# Designing a minibinder against SarZ

A tyrosine on a helix, with a cysteine and a phenylalanine one turn away, marks this site on SarZ, an HTH-type transcriptional regulator from Flavobacteriales.

Target sequence: MIAFSEHLCFKTYAVSRYITGLYKPYLDEISLTYPQYLVMLVLWENGEMNISKIGEYLHLDNGTLTPLLKRMEKNGLLSRNRSMDDERVVLINLTEDGKVLKEQTKHIPEAVQSCFPLNGEKKKELMNTLDEILLAQNQSEI

Starting 76-residue minibinder: SIREMIRAVLEEAIRLLAEDNTALIKLLLSAAIEALGGDPEARRAFERAQRIIDAYANTDMEETRRQLEELARRYQ

The two are predicted to dock like this:
Amino acid sequence: MIAFSEHLCFKTYAVSRYITGLYKPYLDEISLTYPQYLVMLVLWENGEMNISKIGEYLHLDNGTLTPLLKRMEKNGLLSRNRSMDDERVVLINLTEDGKVLKEQTKHIPEAVQSCFPLNGEKKKELMNTLDEILLAQNQSEI
Amino acid sequence: SIREMIRAVLEEAIRLLAEDNTALIKLLLSAAIEALGGDPEARRAFERAQRIIDAYANTDMEETRRQLEELARRYQ
Repeated sequence: MIAFSEHLCFKTYAVSRYITGLYKPYLDEISLTYPQYLVMLVLWENGEMNISKIGEYLHLDNGTLTPLLKRMEKNGLLSRNRSMDDERVVLINLTEDGKVLKEQTKHIPEAVQSCFPLNGEKKKELMNTLDEILLAQNQSEI
Repeated sequence: SIREMIRAVLEEAIRLLAEDNTALIKLLLSAAIEALGGDPEARRAFERAQRIIDAYANTDMEETRRQLEELARRYQ
């Protein structure tokens, strides 16, 4: 047993749960879960996207994204349509309700930032370390 | 007890499923296997939970929740 790897996995889980939990009070008011909010952020910035591209932005595979997007479609936030050129490609677009919801989220980044426990320098160092880990993952072969 | 820890992990997975956060469920289960998977019962339970979550794309949330709840009840 390598005690280090067990601690890292639990710490990573605990930190992720803590940080996403900071969003929950604000997201509950607009009936979004945190993963739904992330999808919305990507679509608000980029517009129409296929599922695979959303997955690249969010580091999620299609198996994780598909049920999430189905629930968001049922909730009226986005539509899923198969590409005319390739039936295996599913294109994601915001509905009008999904587009206008952005205005109700503008306060969330500042509110969460005020609760975040790290100052700017430590936050920057953490981001750099996380980027190194994510880059190494991308270098793993398929 | 190990059975109580197994149940706690599975119940947390059910809560995260309701929040649409299967990515965090996958992280939770991986961490649980690393910490508790030396116990064969725990390893089997968490590996079964992983398969339930992996099948979610081909089923729906209600069926996935039902399967996880059934699994968790074995440890009450």

Every structure and binding outcome here comes from computation, not experiment. That tyrosine is target Y13. Each trial edits the binder's parent sequence, the best design so far.

## E to K at position 19, D to Y at 20, M to K at 61

Binder E19 hydrogen-bonds to target T33 through the backbone, loop residue D20 engages target Q36 and R71, and M61 touches R71. Which is predicted to bind more strongly, variant or parent?

The parent. The variant cannot be placed reliably, perhaps because the salt bridge to R71 disappears.

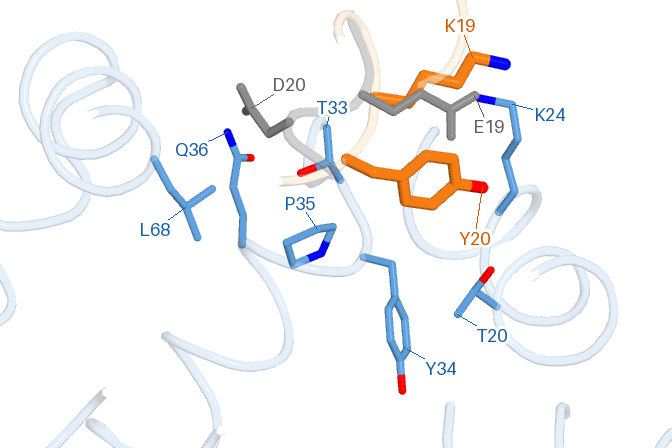
Edits at 19 and 20, overlaid on the parent's pose near target T33 and Q36, with old side chains gray, new ones orange and target residues blue. In every panel, a dashed line is a polar contact in that particular model; the text follows the consensus of the predictions, so the two can differ.

## L to N at position 16, D to E at 20

Binder L16 only grazes target Y13, while D20 salt-bridges to R71. Is predicted binding worse or better?

Better, and both edits carry forward. N16 hydrogen-bonds to Y13, the longer E20 adds a hydrogen bond to target T33, and binder E19 pairs with target K24. Either edit could be responsible.

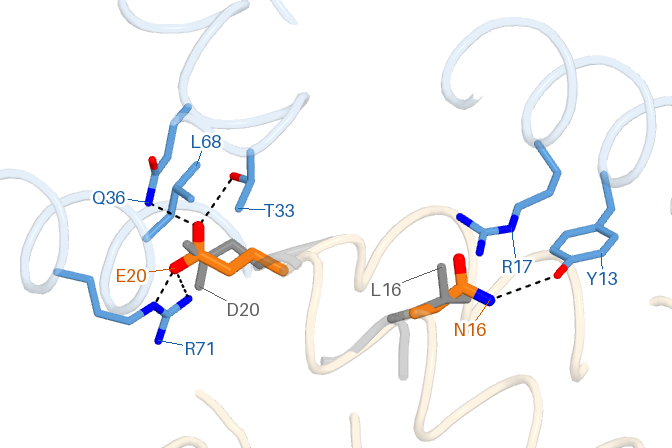
N16 and E20 with target Y13, T33, Q36 and R71.

## L to K at position 28

Binder L28, on helix 2, rests against target Y13. Should this edit go into affinity maturation?

No; predicted binding falls sharply, with no dependable pose. A charged side chain probably suits this hydrophobic contact poorly.

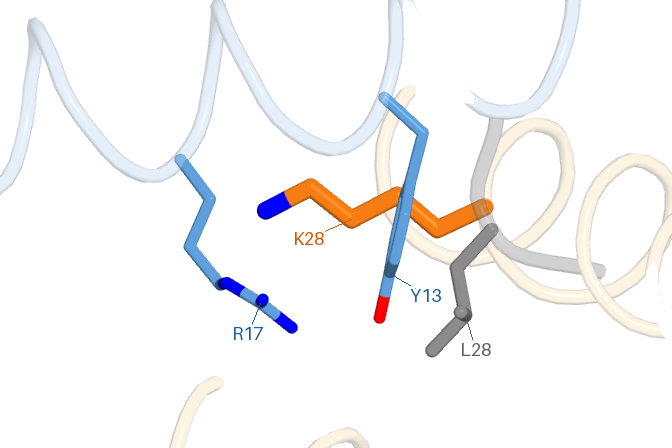
L to K at 28, near target Y13 and R17.

## K to R at position 26, T to V at 64

Binder K26 salt-bridges to target D61; binder T64 makes no lasting contact. Do these edits weaken predicted binding?

Yes. R26 keeps the charge but loses the bridge, V64 stays uninvolved, and binder Y56 loses target P67 and R71. Lysine's shape may fit better, though neither edit is isolated.

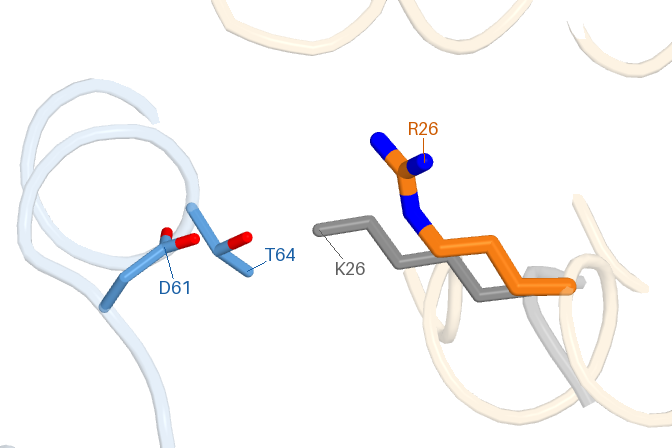
K to R at 26, with target D61 and T64.

## A to I at position 23, L to M at 28, E to L at 34

Along binder helix 2, A23 brushes target L60, L28 meets Y13, and E34 touches H7. How does the variant rank in predicted binding?

Far below the parent, without a reliable pose. Crowding at 23 or a poorer fit at 28 might contribute.

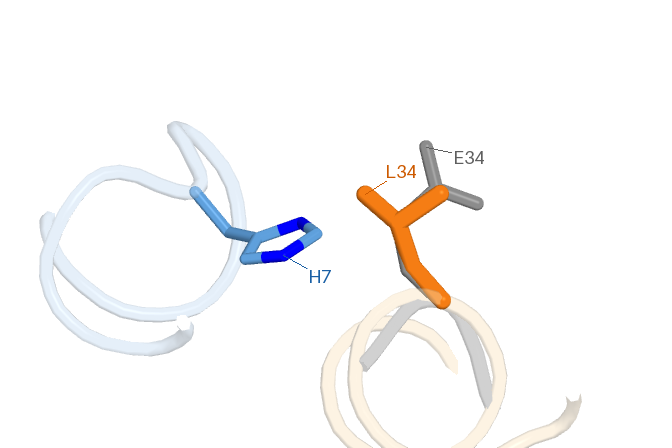
E to L at 34, overlaid on the parent's pose beside target H7.

## E to F at position 20, L to K at 27, A to Y at 57

Binder E20 pairs with target R71, L27 lies against T12 and Y13, and A57 meets G63. Does modelled binding rise or fall?

It falls steeply, and placement becomes uncertain. Losing the acid, charging a hydrophobic contact and adding bulk are all plausible causes.

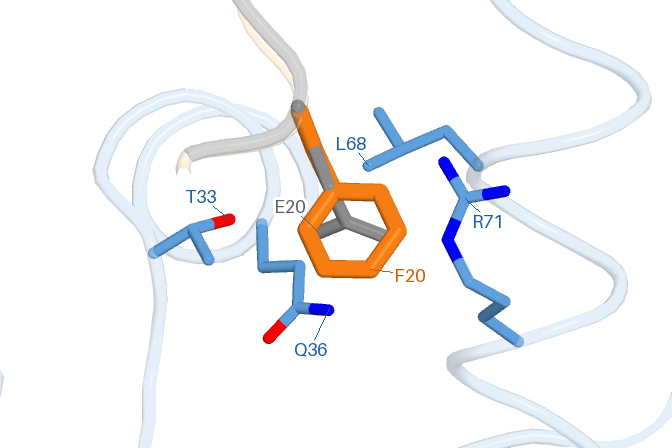
E to F at 20, overlaid on the parent's pose near target Q36 and R71.

## L to F at position 24

Binder L24 sits against target Y13 and R17. Is this edit worth keeping?

No; it seems to undermine predicted binding severely, leaving no trustworthy pose. The rigid ring is probably too bulky here.

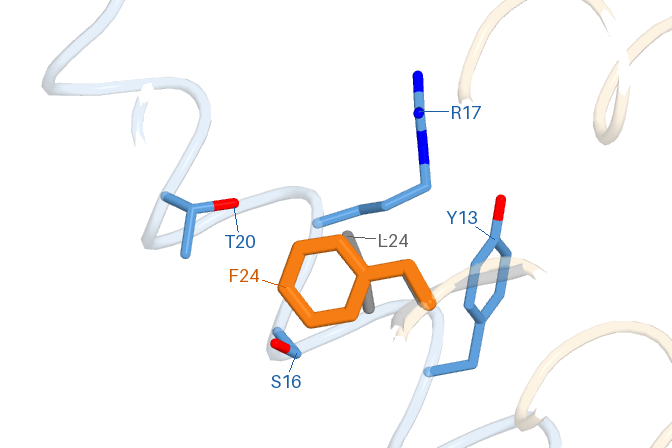
L to F at 24, among target Y13, S16, R17 and T20.

## E to Y at position 19, E to P at 20, L to K at 28, A to Y at 31

Binder E19 and E20 pair with target K24 and R71, L28 touches Y13, and A31 meets C9 and F10. Does predicted binding suffer?

Yes, greatly, and no pose is convincing. K28 alone already does this, so little is learned about the other edits.

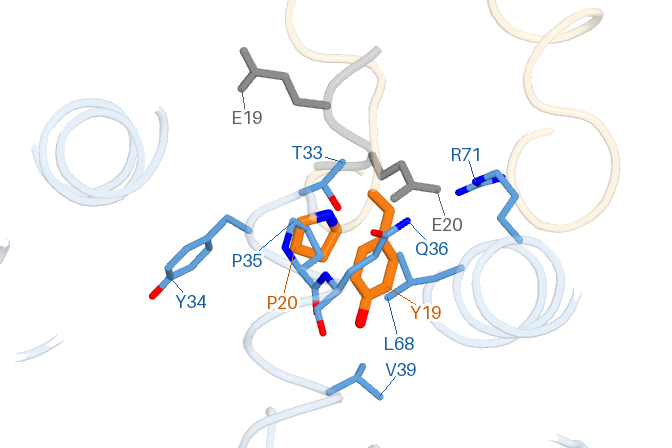
Y19 and P20, overlaid on the parent's pose near target T33, Q36 and R71.

## L to M at position 27

Binder L27 contacts target T12 and Y13. Which side chain gives stronger predicted binding?

Methionine, which joins the parent sequence. Its partners are unchanged, so the contacts leave the gain unexplained; a flexible, unbranched chain may fit more closely.

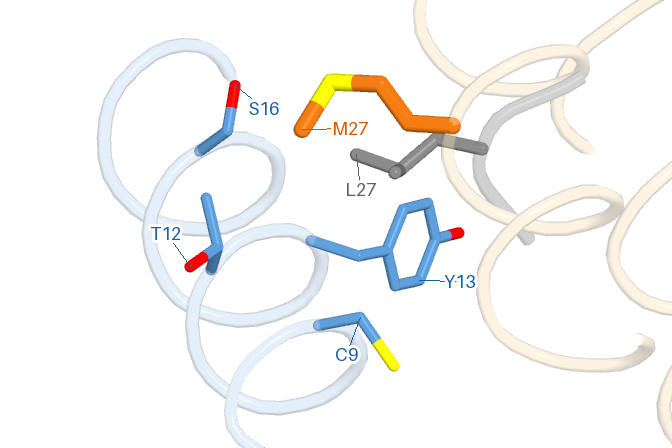
L to M at 27, beside target T12 and Y13.

## A to E at position 8, T to V at 22, A to I at 35, M to W at 61

Binder A8 has no stable contact, T22 touches target T64, A35 meets F4 and H7, and M61 lies against R71. Is computed binding worse or better?

Better, and all four are kept. I35 additionally reaches target C9, V22 and W61 retain their partners, and E8 remains uninvolved. Fuller hydrophobic contact may help, but no edit can be credited alone.

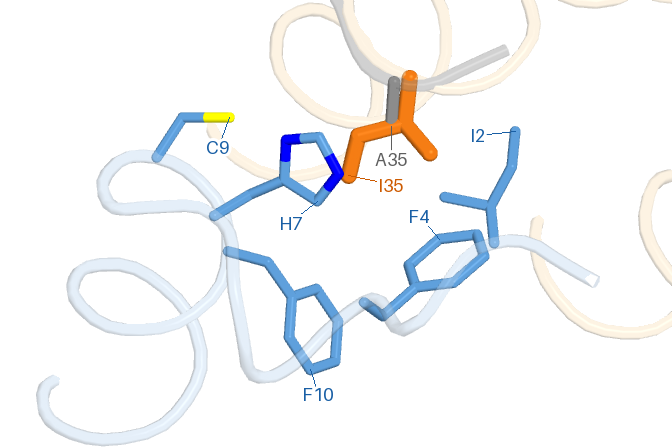
A to I at 35, with target F4, H7 and C9.

## R to N at position 15, E to D at 19 and 20, A to Q at 57

Binder R15 sits near the like-charged target R17, E19 and E20 pair with K24 and R71, and A57 touches G63. Should these edits advance?

They are optional; predicted binding is about the same, and the parent stays. Both shorter acids keep their bridges, D19 adds one to target R17, and Q57 shifts to P67. Removing the repulsion at 15 brings no evident net gain.

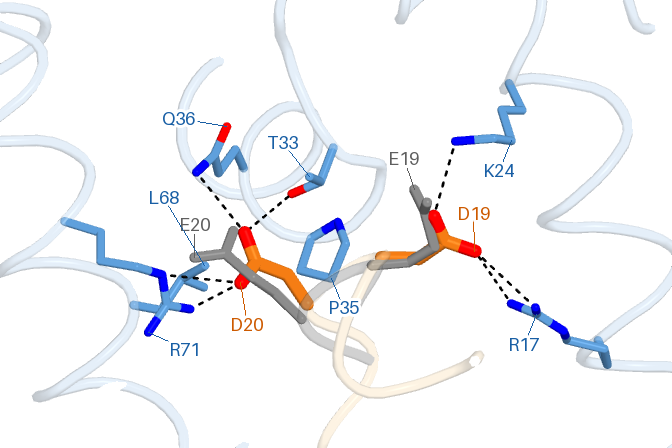
E to D at 19 and 20, with target R17, K24 and R71.

## L to F at position 28

Binder L28 still leans on target Y13. Does this edit weaken predicted binding?

Yes, drastically, with no credible pose. Since both lysine and phenylalanine fare badly, the position seems to need the right shape as well as hydrophobicity.

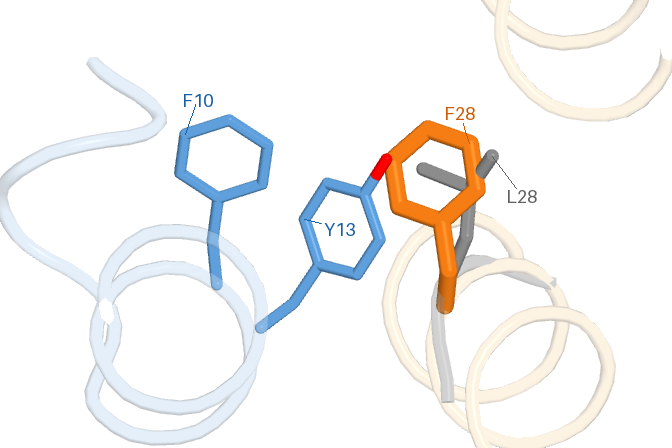
L to F at 28, overlaid on the parent's pose near target F10 and Y13.

## E to D at position 20, M to L at 27, I to A at 35, W to P at 61

Binder E20 and W61 contact target R71, M27 meets T12 and Y13, and I35 touches F4, H7 and C9. Which sequence do the predictions prefer?

The parent. D20 keeps its bridge and L27 its partners, but A35 touches only target F10, and P61 hardly reaches R71. Reduced packing is a likely cause, and proline may also disturb helix 4.

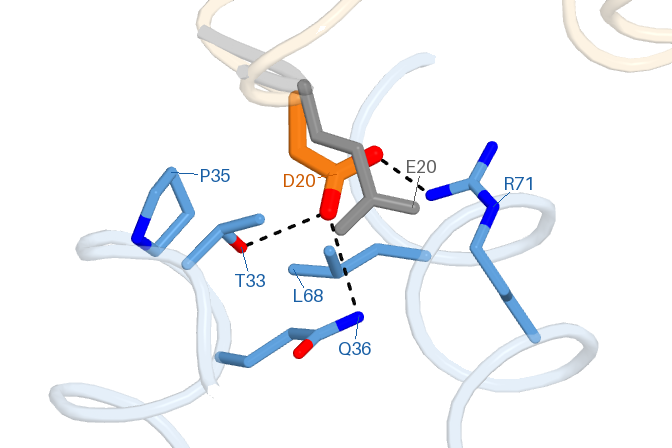
E to D at 20, near target T33, Q36 and R71.

## A to V at position 13

Binder A13, on helix 1, has no persistent target contact. Is predicted binding worse or better?

Much worse, with no reliable placement. Interface contacts cannot explain this; branched valine may disrupt the binder's own helix packing.

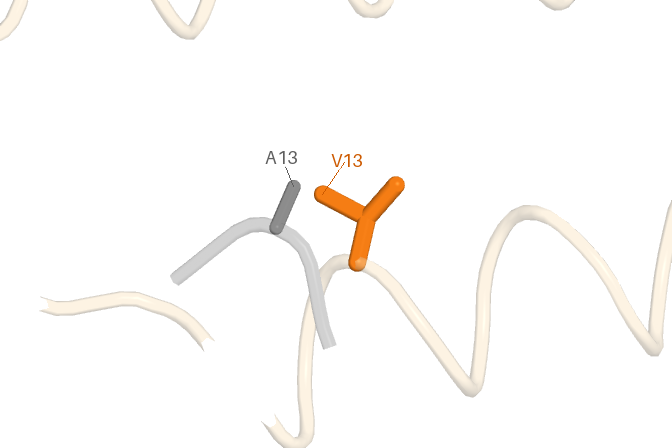
A to V at 13, with no target residue close enough to draw.

## E to L at position 20, A to I at 57

Binder E20 bonds with target T33, Q36 and R71, while A57 sits against G63. Do these edits belong in affinity maturation?

No; predicted binding drops heavily and the pose is uncertain. Leucine cannot make those polar bonds, and isoleucine may crowd G63.

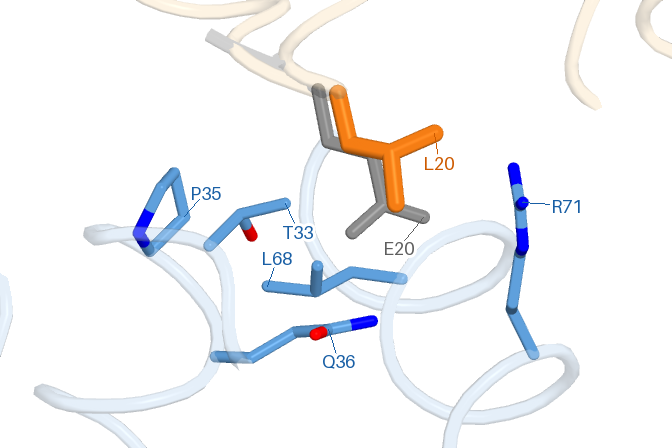
E to L at 20, near target T33, Q36 and R71.

## E to D at position 12, L to F at 24, L to M at 28, L to E at 36

Binder E12 bonds with target Y13 and R17, L24 and L28 lie against Y13, and L36 touches F4. Is modelled binding weakened?

Yes, severely, and no dependable pose emerges. F24, damaging alone in an earlier parent, may be sufficient cause.

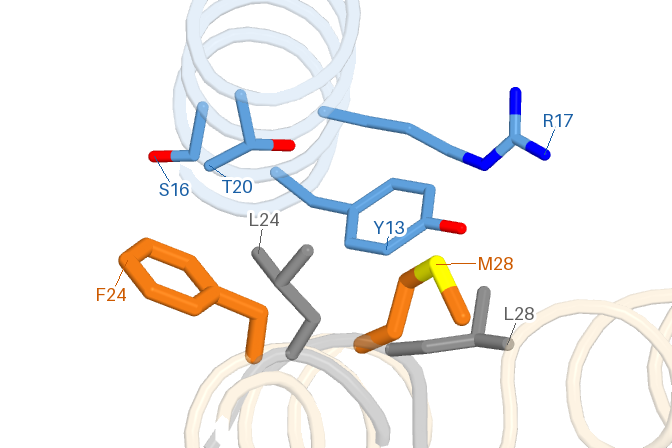
F24 and M28, overlaid on the parent's pose near target Y13 and R17.

## A to E at position 18, E to D at 19, N to Q at 21

Binder A18 makes no regular contact, E19 pairs with target K24, and loop residue N21 touches P35. Does variant or parent have the stronger predicted binding?

The variant, which becomes the parent. Q21 hydrogen-bonds to target T20 and touches Y34 and P35, D19 keeps its bridge, and E18 stays uninvolved. Glutamine's longer reach is a plausible but unisolated cause.

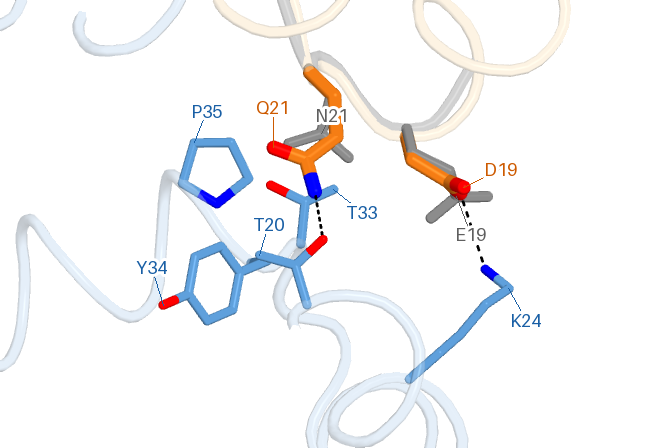
D19 and Q21 with target T20, K24, Y34 and P35.

## What SarZ asks of a binder

The last variant is the best overall, with a confidently modelled interface and far stronger predicted binding than the start.

Final sequence: SIREMIREVLEEAIRNLEDEQVALIKMLLSAAIEILGGDPEARRAFERAQRIIDAYANTDWEETRRQLEELARRYQ

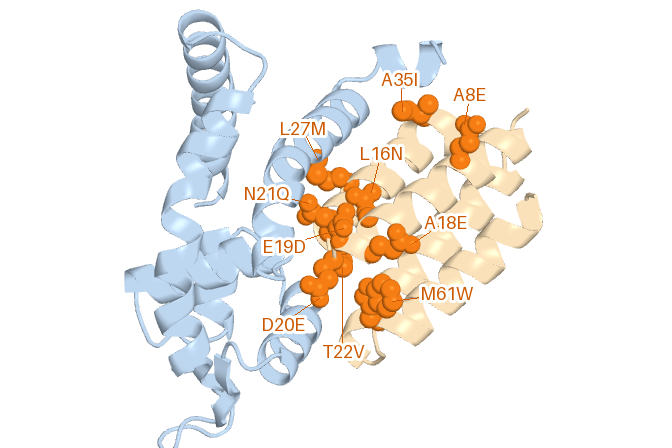
The final complex, target pale blue and binder pale orange, with side chains changed from the start as orange spheres.

Around target Y13, the predictions favor nonaromatic hydrophobic residues on binder helix 2: L24, M27 and L28. Binder E12 and N16 supply hydrogen bonds to the same tyrosine.

They also favor an acid at binder position 20, facing target T33, Q36 and R71. Aspartate and glutamate both serve, while every variant lacking an acid there scores worse, always alongside other edits. With less certainty, they support an acid at 19 for target K24, Q21 for T20, K26 for D61, I35 for F4 and H7, and W61 for R71.

The predictions argue against phenylalanine at binder positions 24 and 28, lysine at 28, and valine at 13, even though that position lies outside the interface.